# Side-chain requirements of an antibody interface with microsporidian Sm protein B

The target is Sm protein B from Microsporidia, a member of the Sm family of RNA-binding proteins. The site considered here combines a stretch of β-strands, rich in aliphatic side chains, with neighbouring loops that carry polar and charged residues.

The target sequence is: MGSNLTKYIDYRVKVRMRDGRWMEGTMLAVDEDVNVVLDDCEEFRKAKRSRESRRRVLGLVVVRGDFVVDVEIVSKPDS

The binder is an antibody Fv, whose heavy and light variable domains start as: VH: QVQLVQSGAEVKKPGASVKVSCKASGYTFTDYAIHWVRQAPGQGLEWMGRINPDNGVTKYAPRLQDRVTMTRDTSTSTVYMELSSLRSEDTAVYYCARAEFLSFDYWGQGTTVTVSS VL: DVVMTQSPLSLPVTLGQPASISCKSSQSDSLSLLDELLNWFQQRPGQSPRRLIYETSKRASGVPDRFSGSGSGTDFTLKISRVEAEDVGVYYCMQLVQALFTFGQGTRLEIK

Predicted complex (target, then binder):
């Protein structure tokens, strides 16, 4: 039982992954293993020789919990 | 164990509103979202929306968002669904259901709402 | 709009024989895994729906092993290896598609 992330369903979140990528999206669902469903998801990766992040638009994504380092709350829902 | 008990049947006239309750027991109320699903006579299931009972945040199906309001009372572990400007096509059985990830693991017994002139 | 289409809509089955219900999405929506998160619900006459299968192939607690689910992409199947009288009812698939929960129109299973 991790943090109670279900409190933040519909929030914009940042999900940091083991391989150094992170994803930002609207969290639609999360389970006890921190499997996370993100809507309007964008994937970011830091370039090693640049301050710029590489960005890729993904849409609707499932991130498996065994790849998740942490989940940060970015903003409240628009509604 | 886990139980969702809904309020009783309602008969309403067109243009009125209805408020259906769903009382949860047997688990930590604020840990699981509650969804509402309705079923018109002889028809299939239609998802209406959900509420996060911890913070009150809602998401509604676009077809209903102008008429549906979901609220909760954490002190009584109860969720409410209110549907306004009722029409005859809103005649249905209304179910609450507890979300587990992307599924519904427990359902209420249903509340029949009849809209007739 | 994405539609979940079930077939057949009516399924008469002889007791003890197998039954198969198809659920097809009009659009595959995911990068991965969402197409593996399909649900099946059973609604017996006069009762609330109950969960049968989640995550495409996992049986809910108390569901007999004669029920199995499979599929990927846009095509999913619920199978009953040997139909029993208690299996009479309507079966619905459901999936999160474009951030909305969408049900199939239902398949009525009858003994005959």
């Amino acid at each position: 039982m991790g943090s109670n992330l279900t409190k933040y369903i519909d929030y914009r979140v940042k999900v940091r992954m083991r391989d150094g990528r992170w994803m930002e999206g609207t969290m639609l669902a999360v389970d006890e293993d921190v499997n996370v469903v993100l809507d309007d998801c964008e994937e970011f990766r830091k370039a090693k020789r640049s301050r710029e992040s590489r960005r890729r638009v993904l849409g609707l994504v499932v991130v498996r919990g065994d790849f998740v380092v942490d989940v940060e709350i970015v903003s409240k829902p628009d509604s | 164990q886990v139980q969702l008990v809904q309020s009783g049947a309602e008969v309403k006239k067109p243009g009125a509103s209805v408020k259906v309750s769903c009382k949860a027991s047997g688990y930590t109320f604020t840990d699981y979202a509650i969804h509402w699903v309705r079923q018109a006579p002889g028809q299939g299931l239609e998802w209406m929306g959900r509420i996060n009972p911890d913070n009150g945040v809602t998401k509604y199906a676009p077809r209903l968002q102008d008429r549906v309001t979901m609220t909760r009372d954490t002190s009584t572990s109860t969720v409410y669904m209110e549907l306004s400007s009722l029409r005859s096509e809103d005649t249905a059985v209304y179910y609450c259901a507890r979300a587990e990830f992307l599924s519904f693991d427990y359902w209420g017994q249903g509340t029949t709402v009849t809209v007739s002139s | 709009d994405v539609v979940m289409t079930q077939s057949p809509l009516s399924l008469p089955v002889t007791l003890g024989q197998p039954a198969s219900i198809s659920c097809k999405s009009s659009q595959s929506d995911s990068l991965s895994l969402l197409d593996e998160l399909l649900n099946w619900f059973q609604q017996r006459p006069g009762q609330s729906p109950r969960r049968l299968i989640y995550e495409t192939s996992k049986r809910a607690s108390g569901v007999p092993d004669r029920f199995s689910g499979s599929g990927s992409g846009t095509d999913f199947t619920l199978k009953i290896s040997r139909v029993e009288a208690e299996d009479v009812g309507v079966y619905y698939c459901m999936q999160l598609v474009q951030a909305l929960f969408t049900f199939g129109q239902g398949t009525r299973l009858e003994i005959k």

Residues are numbered sequentially along each chain, without an antibody numbering scheme. Each round compares a variant with the parent sequence, meaning the best design up to that point. All structures and binding effects come from computation, and none has been measured.

## The hydrophobic contacts and the CDR-H2 salt bridge

The first round puts methionine in place of heavy Phe101, a CDR-H3 residue whose ring lies against target Ala29, Val30, Asp31, Asn35 and Val37. Carrying this substitution, the binder is predicted to bind far worse than the parent sequence, which is retained. The variant cannot be placed reliably on the target, so its contacts are unknown. Methionine is hydrophobic but slender and flexible, and probably cannot cover this strand surface as a broad, rigid ring does.

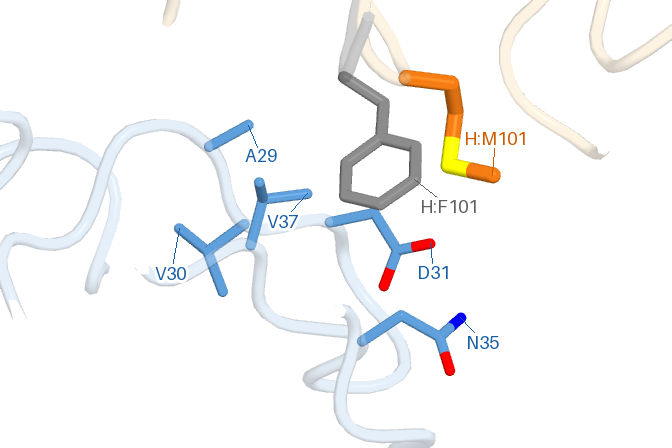
Methionine (orange) in place of heavy Phe101 (gray), overlaid on the parent pose, with target Ala29, Val30, Asp31, Asn35 and Val37 (blue). These views use one predicted model apiece and draw its polar contacts as dashes; the description keeps to bonds found in a majority of the models.

The second round concerns heavy Val57 in CDR-H2, which rests against target Asp10 and Pro77. Tryptophan in place of this valine is expected to lower affinity for the target, and is not kept. No dependable arrangement of the complex emerges. A plausible reading is that the indole is too bulky for the space valine occupies.

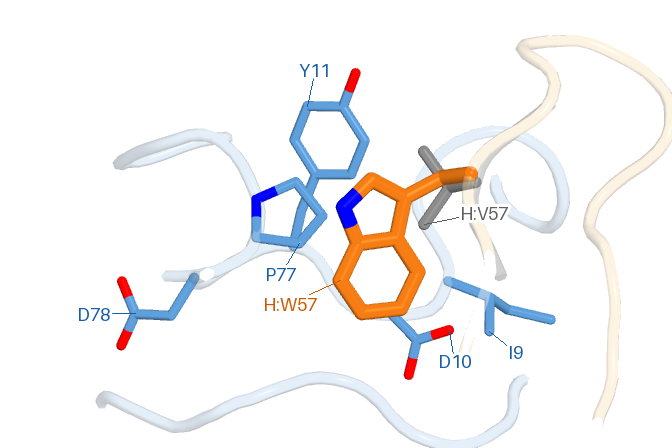
Tryptophan in place of heavy Val57, with target Ile9, Asp10, Tyr11 and Pro77.

The third round sets threonine in place of light Leu34, a CDR-L1 residue in contact with target Leu60 and Val62. If this substitution were made, binding would be expected to stay about the same, and the parent sequence stands. The smaller, more polar threonine holds no persistent contact with the target, which suggests that the leucine's packing contributes little.

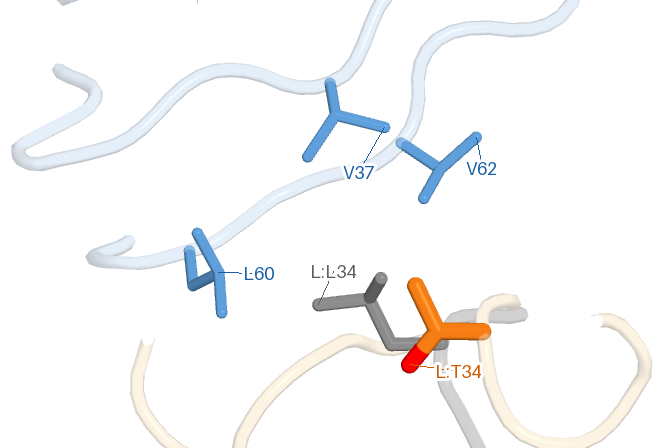
Threonine in place of light Leu34, with target Val37, Leu60 and Val62.

The fourth round alters the same contact with target Leu60 and Val62. If the binder takes on isoleucine in place of light Leu34, its predicted engagement with the target is largely preserved, and leucine remains. Isoleucine keeps those neighbours and also reaches target Val37, while heavy Asn52 stops resting on target Lys7. Together with the threonine result, this implies a tolerant position.

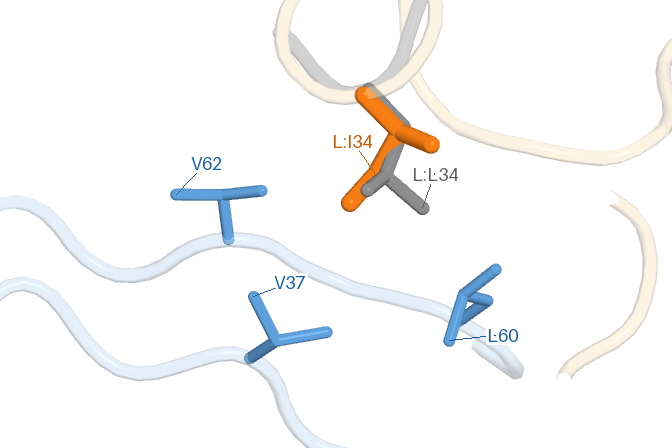
Isoleucine in place of light Leu34, with target Val37, Leu60 and Val62.

The fifth round introduces leucine in place of heavy Val57, the neighbour of target Asp10 and Pro77. Following this substitution, the modelled complex shows essentially unchanged binding, so valine stays. Leucine touches only target Pro77. Heavy Asn52 loses its hydrogen bonds to the backbone of target Thr6 and Lys7, along with its packing against that lysine, and light Glu55 comes near the similarly charged target Asp31. These apparent costs do not account for the neutral result, but the position seems to accept a modest enlargement more readily than an indole.

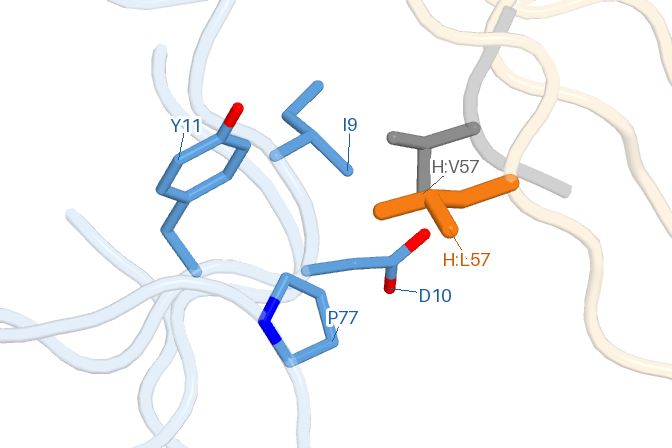
Leucine in place of heavy Val57, with target Ile9, Asp10, Tyr11 and Pro77.

Consider next leucine in place of heavy Arg50, the CDR-H2 residue that forms a salt bridge with target Asp10. It is predicted to hurt binding severely, and arginine is retained. The variant's position on the target is uncertain. Leucine has neither the charge nor the reach to pair with the aspartate, so loss of the salt bridge is the likely cause.

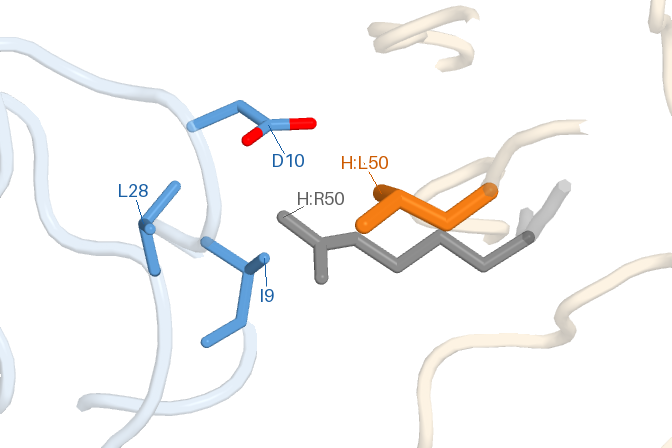
Leucine in place of heavy Arg50, with target Ile9, Asp10 and Leu28.

## CDR-H2, CDR-L1 and the aromatic residue of CDR-H3

The seventh round combines glutamate in place of heavy Asp54 with asparagine in place of light Leu33. In the parent sequence, the aspartate lies against target Lys7 and the leucine against target Val62. Carrying both substitutions, the binder is predicted to bind better, and this variant becomes the parent sequence.

Heavy Glu54 still rests on target Lys7, whereas light Asn33 only grazes target Arg64. Heavy Asn52 exchanges its hydrogen bonds to the backbone of target Thr6 and Lys7 for bonding to the backbone of Ile9, and heavy Asp31 loses its hydrogen bond to target Asn4. Light Leu96 in CDR-L3 now meets target Leu60, and light Glu55 approaches the like charge of target Asp31. The gain may reflect a resettling of the whole interface, and cannot be assigned to either substitution alone.

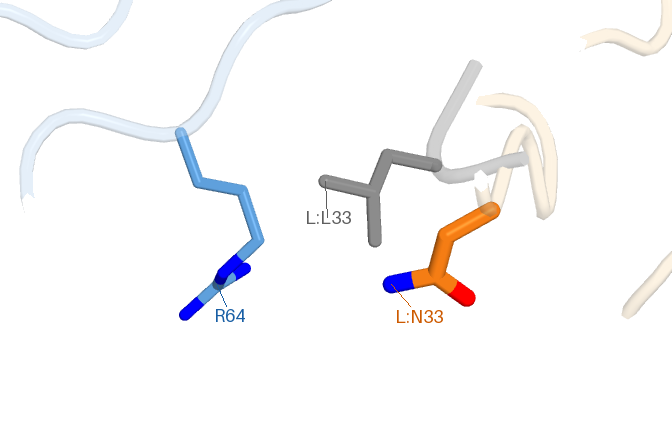
Asparagine in place of light Leu33, with the earlier binder overlaid on the new pose and target Arg64 shown.

The eighth round places asparagine at heavy Phe101, whose ring still covers target Ala29, Val30, Asp31, Asn35 and Val37. This substitution is expected to lower affinity sharply, and is set aside. The model offers no trustworthy bound structure. A short polar amide presumably leaves much of the nonpolar surface of this patch uncovered.

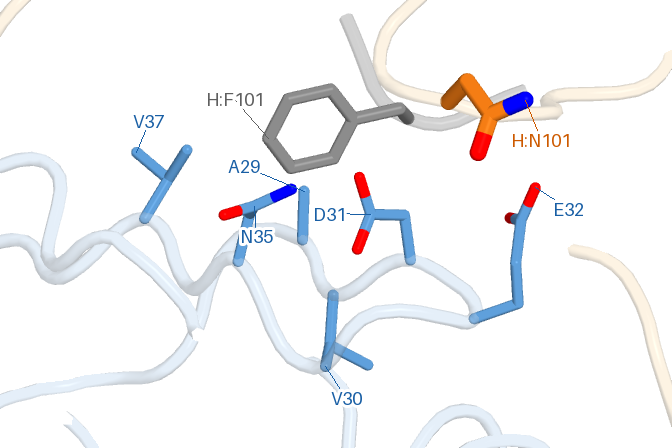
Asparagine in place of heavy Phe101, with target Ala29 to Glu32, Asn35 and Val37.

The ninth round has serine in place of heavy Phe101, over the same strand residues. If this substitution were made, predicted binding would be badly compromised, so the parent sequence is unchanged. No contacts can be assigned with confidence. Serine removes nearly all of the side chain's volume, and with it, probably, the packing that the ring supplies.

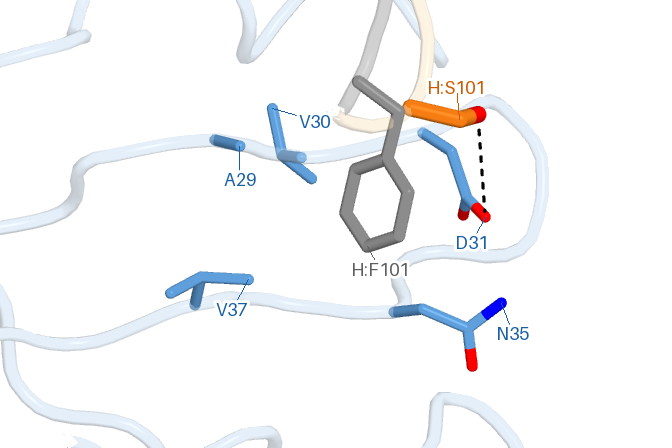
Serine in place of heavy Phe101, with target Ala29, Val30, Asp31, Asn35 and Val37.

In the tenth round, lysine stands in place of heavy Phe101, whose contacts include the acidic target Asp31. If the binder takes on this substitution, its computed engagement with the target is greatly impaired, and phenylalanine is kept. The binding mode is unresolved. Any attraction to the aspartate apparently fails to repay the loss of the ring and the cost of bringing a charge against target Ala29 and Val37.

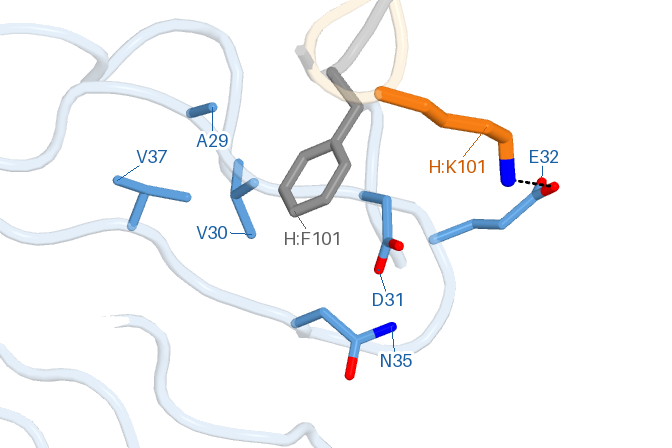
Lysine in place of heavy Phe101, with target Ala29 to Glu32, Asn35 and Val37.

The eleventh round brings the opposite charge to that patch, with aspartate in place of heavy Phe101. Following this substitution, the modelled complex shows strongly impaired binding, and the variant is dropped. Its geometry is again uncertain. Repulsion from target Asp31 may contribute, but since neutral and positive replacements also fare poorly, the missing phenyl ring is the simpler explanation.

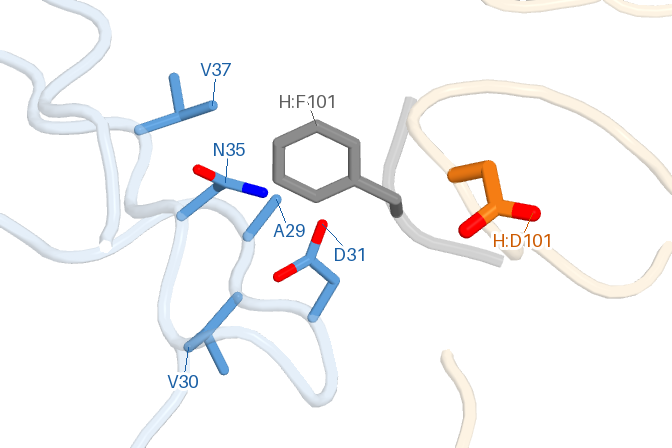
Aspartate in place of heavy Phe101, overlaid on the parent pose, with target Ala29, Val30, Asp31, Asn35 and Val37.

## Charged and polar contacts

The twelfth round turns to glutamate in place of heavy Asp31, a CDR-H1 residue that by now only brushes target Asn4 and Thr6. It is predicted to help binding, and it enters the parent sequence. Glutamate makes just a glancing contact with target Thr6, and light Leu31 loses its contact with target Leu58. The side chain keeps its charge and grows by a methylene group, but the contacts do not explain the improvement.

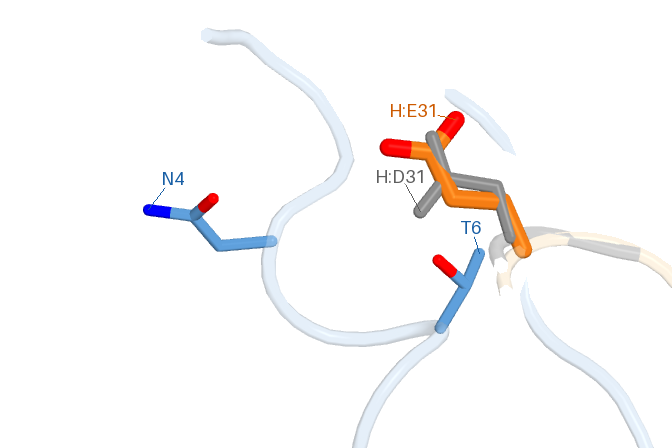
Glutamate in place of heavy Asp31, with target Asn4 and Thr6.

The thirteenth round puts arginine in place of light Glu36, which forms a salt bridge from CDR-L1 to target Arg64. Carrying this substitution, the binder is predicted to bind worse than the parent sequence, so glutamate stays. The new arginine finds no lasting partner on the target, and heavy Asn52 loses a hydrogen bond to target Asp10. The charge reversal removes an ion pair, which probably underlies the decline.

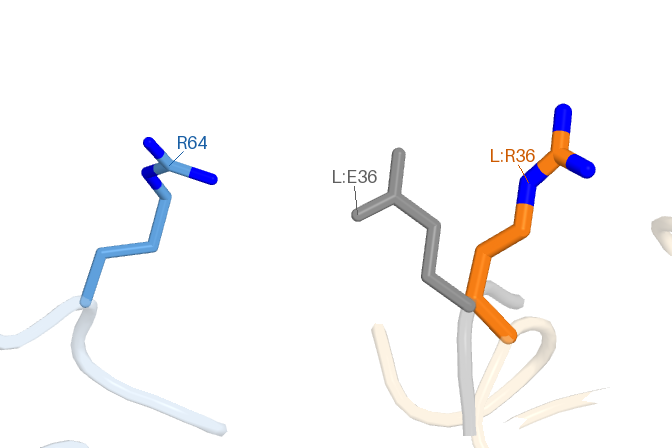
Arginine in place of light Glu36, with target Arg64.

The fourteenth round pairs lysine in place of heavy Arg50, the partner of target Asp10, with histidine in place of heavy Phe101, which covers the patch around target Ala29 and Val37. Together they are expected to lower affinity greatly, and neither is carried forward. The complex cannot be modelled with confidence. Lysine keeps the charge without the guanidinium group, and histidine offers a smaller, more polar ring; either difference, or both, could be responsible.

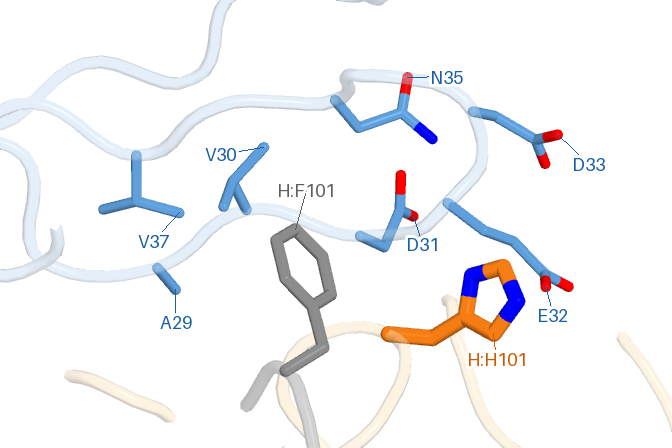
Histidine in place of heavy Phe101, with target Ala29 to Asp33, Asn35 and Val37.

The fifteenth round sets histidine in place of light Glu36, the partner of target Arg64. If this substitution were made, binding would be expected to suffer, and the parent sequence is retained. Histidine makes no stable contact with the target. Heavy Asn52 again loses its hydrogen bond to target Asp10, although the backbone of heavy Glu31 gains one to target Thr6. Because a largely neutral residue and a positive one both do worse, the absent negative charge is the likely common cause.

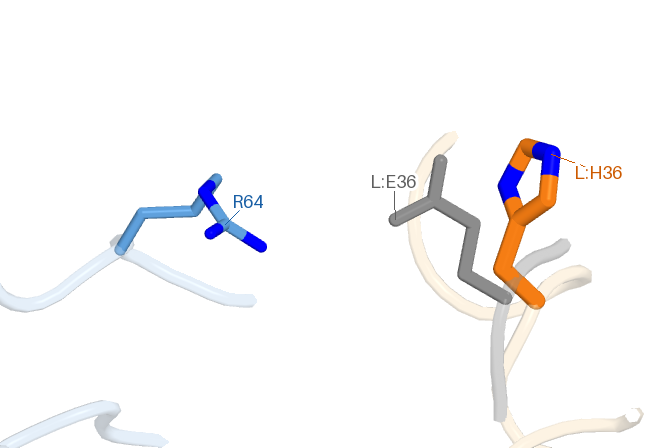
Histidine in place of light Glu36, with target Arg64.

The sixteenth round introduces valine in place of heavy Asn55, which hydrogen-bonds from CDR-H2 to the backbone of target Ile9. If the binder takes on this substitution, its predicted engagement is impaired, so asparagine remains. Valine settles against target Tyr11 and Pro77, but its side chain cannot form hydrogen bonds. The new nonpolar contact seems to be worth less than the polar one it displaces.

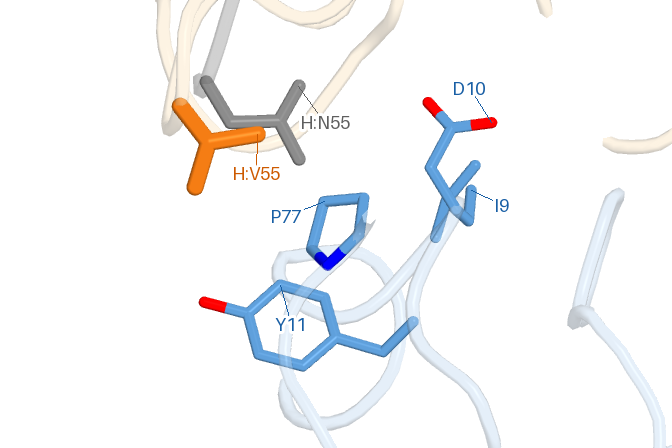
Valine in place of heavy Asn55, with target Ile9, Asp10, Tyr11 and Pro77.

## Nonpolar positions in CDR-L1 and CDR-H1

The seventeenth round has tyrosine in place of light Leu37, which is in only marginal contact with target Val62. Following this substitution, the modelled complex shows improved binding, and tyrosine joins the parent sequence. Its ring packs against target Val62, probably because the longer, broader side chain spans a gap that leucine leaves open.

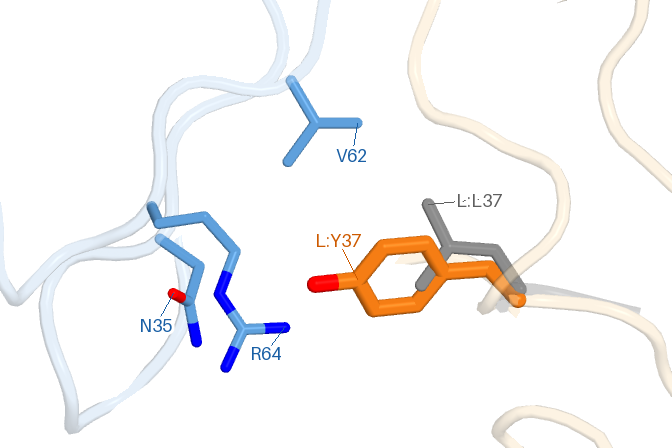
Tyrosine in place of light Leu37, with target Asn35, Val62 and Arg64.

Consider now isoleucine in place of heavy Ala33, a CDR-H1 residue with no consistent target contact. It is predicted to help binding, and it is adopted. Isoleucine lies against target Ile9, which suggests that the larger aliphatic group buries nonpolar surface beyond the reach of a methyl group.

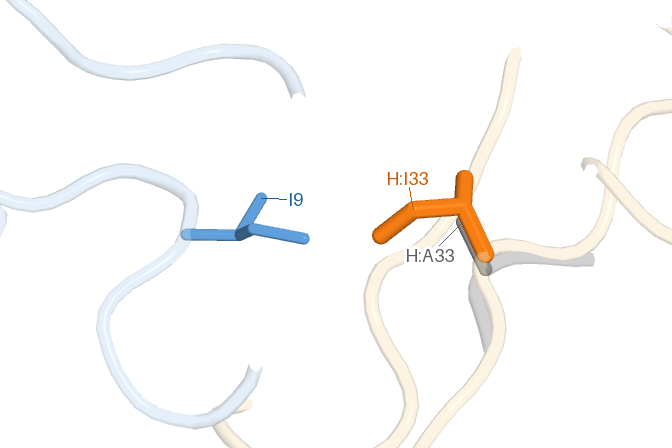
Isoleucine in place of heavy Ala33, with target Ile9.

## The interface as a whole

The best design of the series carries heavy Glu31, Ile33 and Glu54 together with light Asn33 and Tyr37. It is predicted to bind far better than the starting design, and its interface is modelled with confidence.

Its sequence is: VH: QVQLVQSGAEVKKPGASVKVSCKASGYTFTEYIIHWVRQAPGQGLEWMGRINPENGVTKYAPRLQDRVTMTRDTSTSTVYMELSSLRSEDTAVYYCARAEFLSFDYWGQGTTVTVSS VL: DVVMTQSPLSLPVTLGQPASISCKSSQSDSLSNLDEYLNWFQQRPGQSPRRLIYETSKRASGVPDRFSGSGSGTDFTLKISRVEAEDVGVYYCMQLVQALFTFGQGTRLEIK

In this model, light Ser32 and Asn33 hydrogen-bond to the backbone of target Val62, the serine through its own backbone. Light Tyr37 also hydrogen-bonds to target Arg64, alongside the salt bridge from light Glu36.

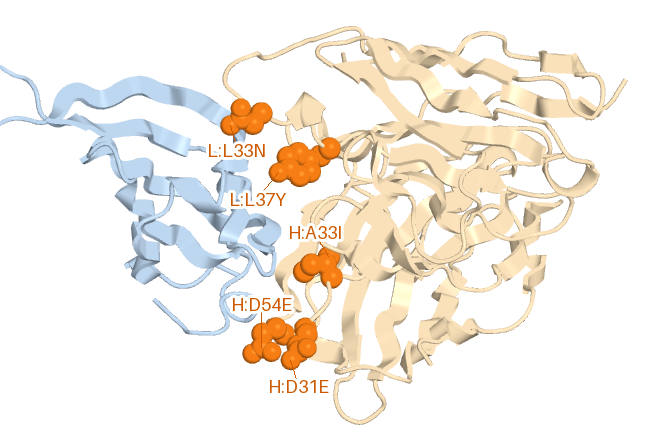
The whole final complex, with the target in pale blue, the binder in pale orange and the side chains that differ from the start as orange spheres.

Above all, the predictions favor phenylalanine at heavy position 101, over the strand patch around target Ala29 and Val37, and arginine at heavy position 50, opposite target Asp10. They also favor glutamate at light position 36 to pair with target Arg64, and asparagine at heavy position 55 to bond with the backbone of target Ile9. Around these contacts, they reward side chains large enough to reach nearby hydrophobic residues: isoleucine at heavy position 33 for target Ile9, and tyrosine at light position 37 for target Val62. Heavy Glu31 is preferred for no evident structural reason, while heavy Glu54 and light Asn33 are supported only as a pair.

Light position 34 accepts threonine or isoleucine with little predicted effect, and heavy position 57 accepts valine or leucine. The predictions argue against tryptophan at heavy position 57, against trading either salt bridge or the heavy Asn55 hydrogen bond for a side chain that cannot form it, and against any flexible, small, polar or charged replacement for heavy Phe101.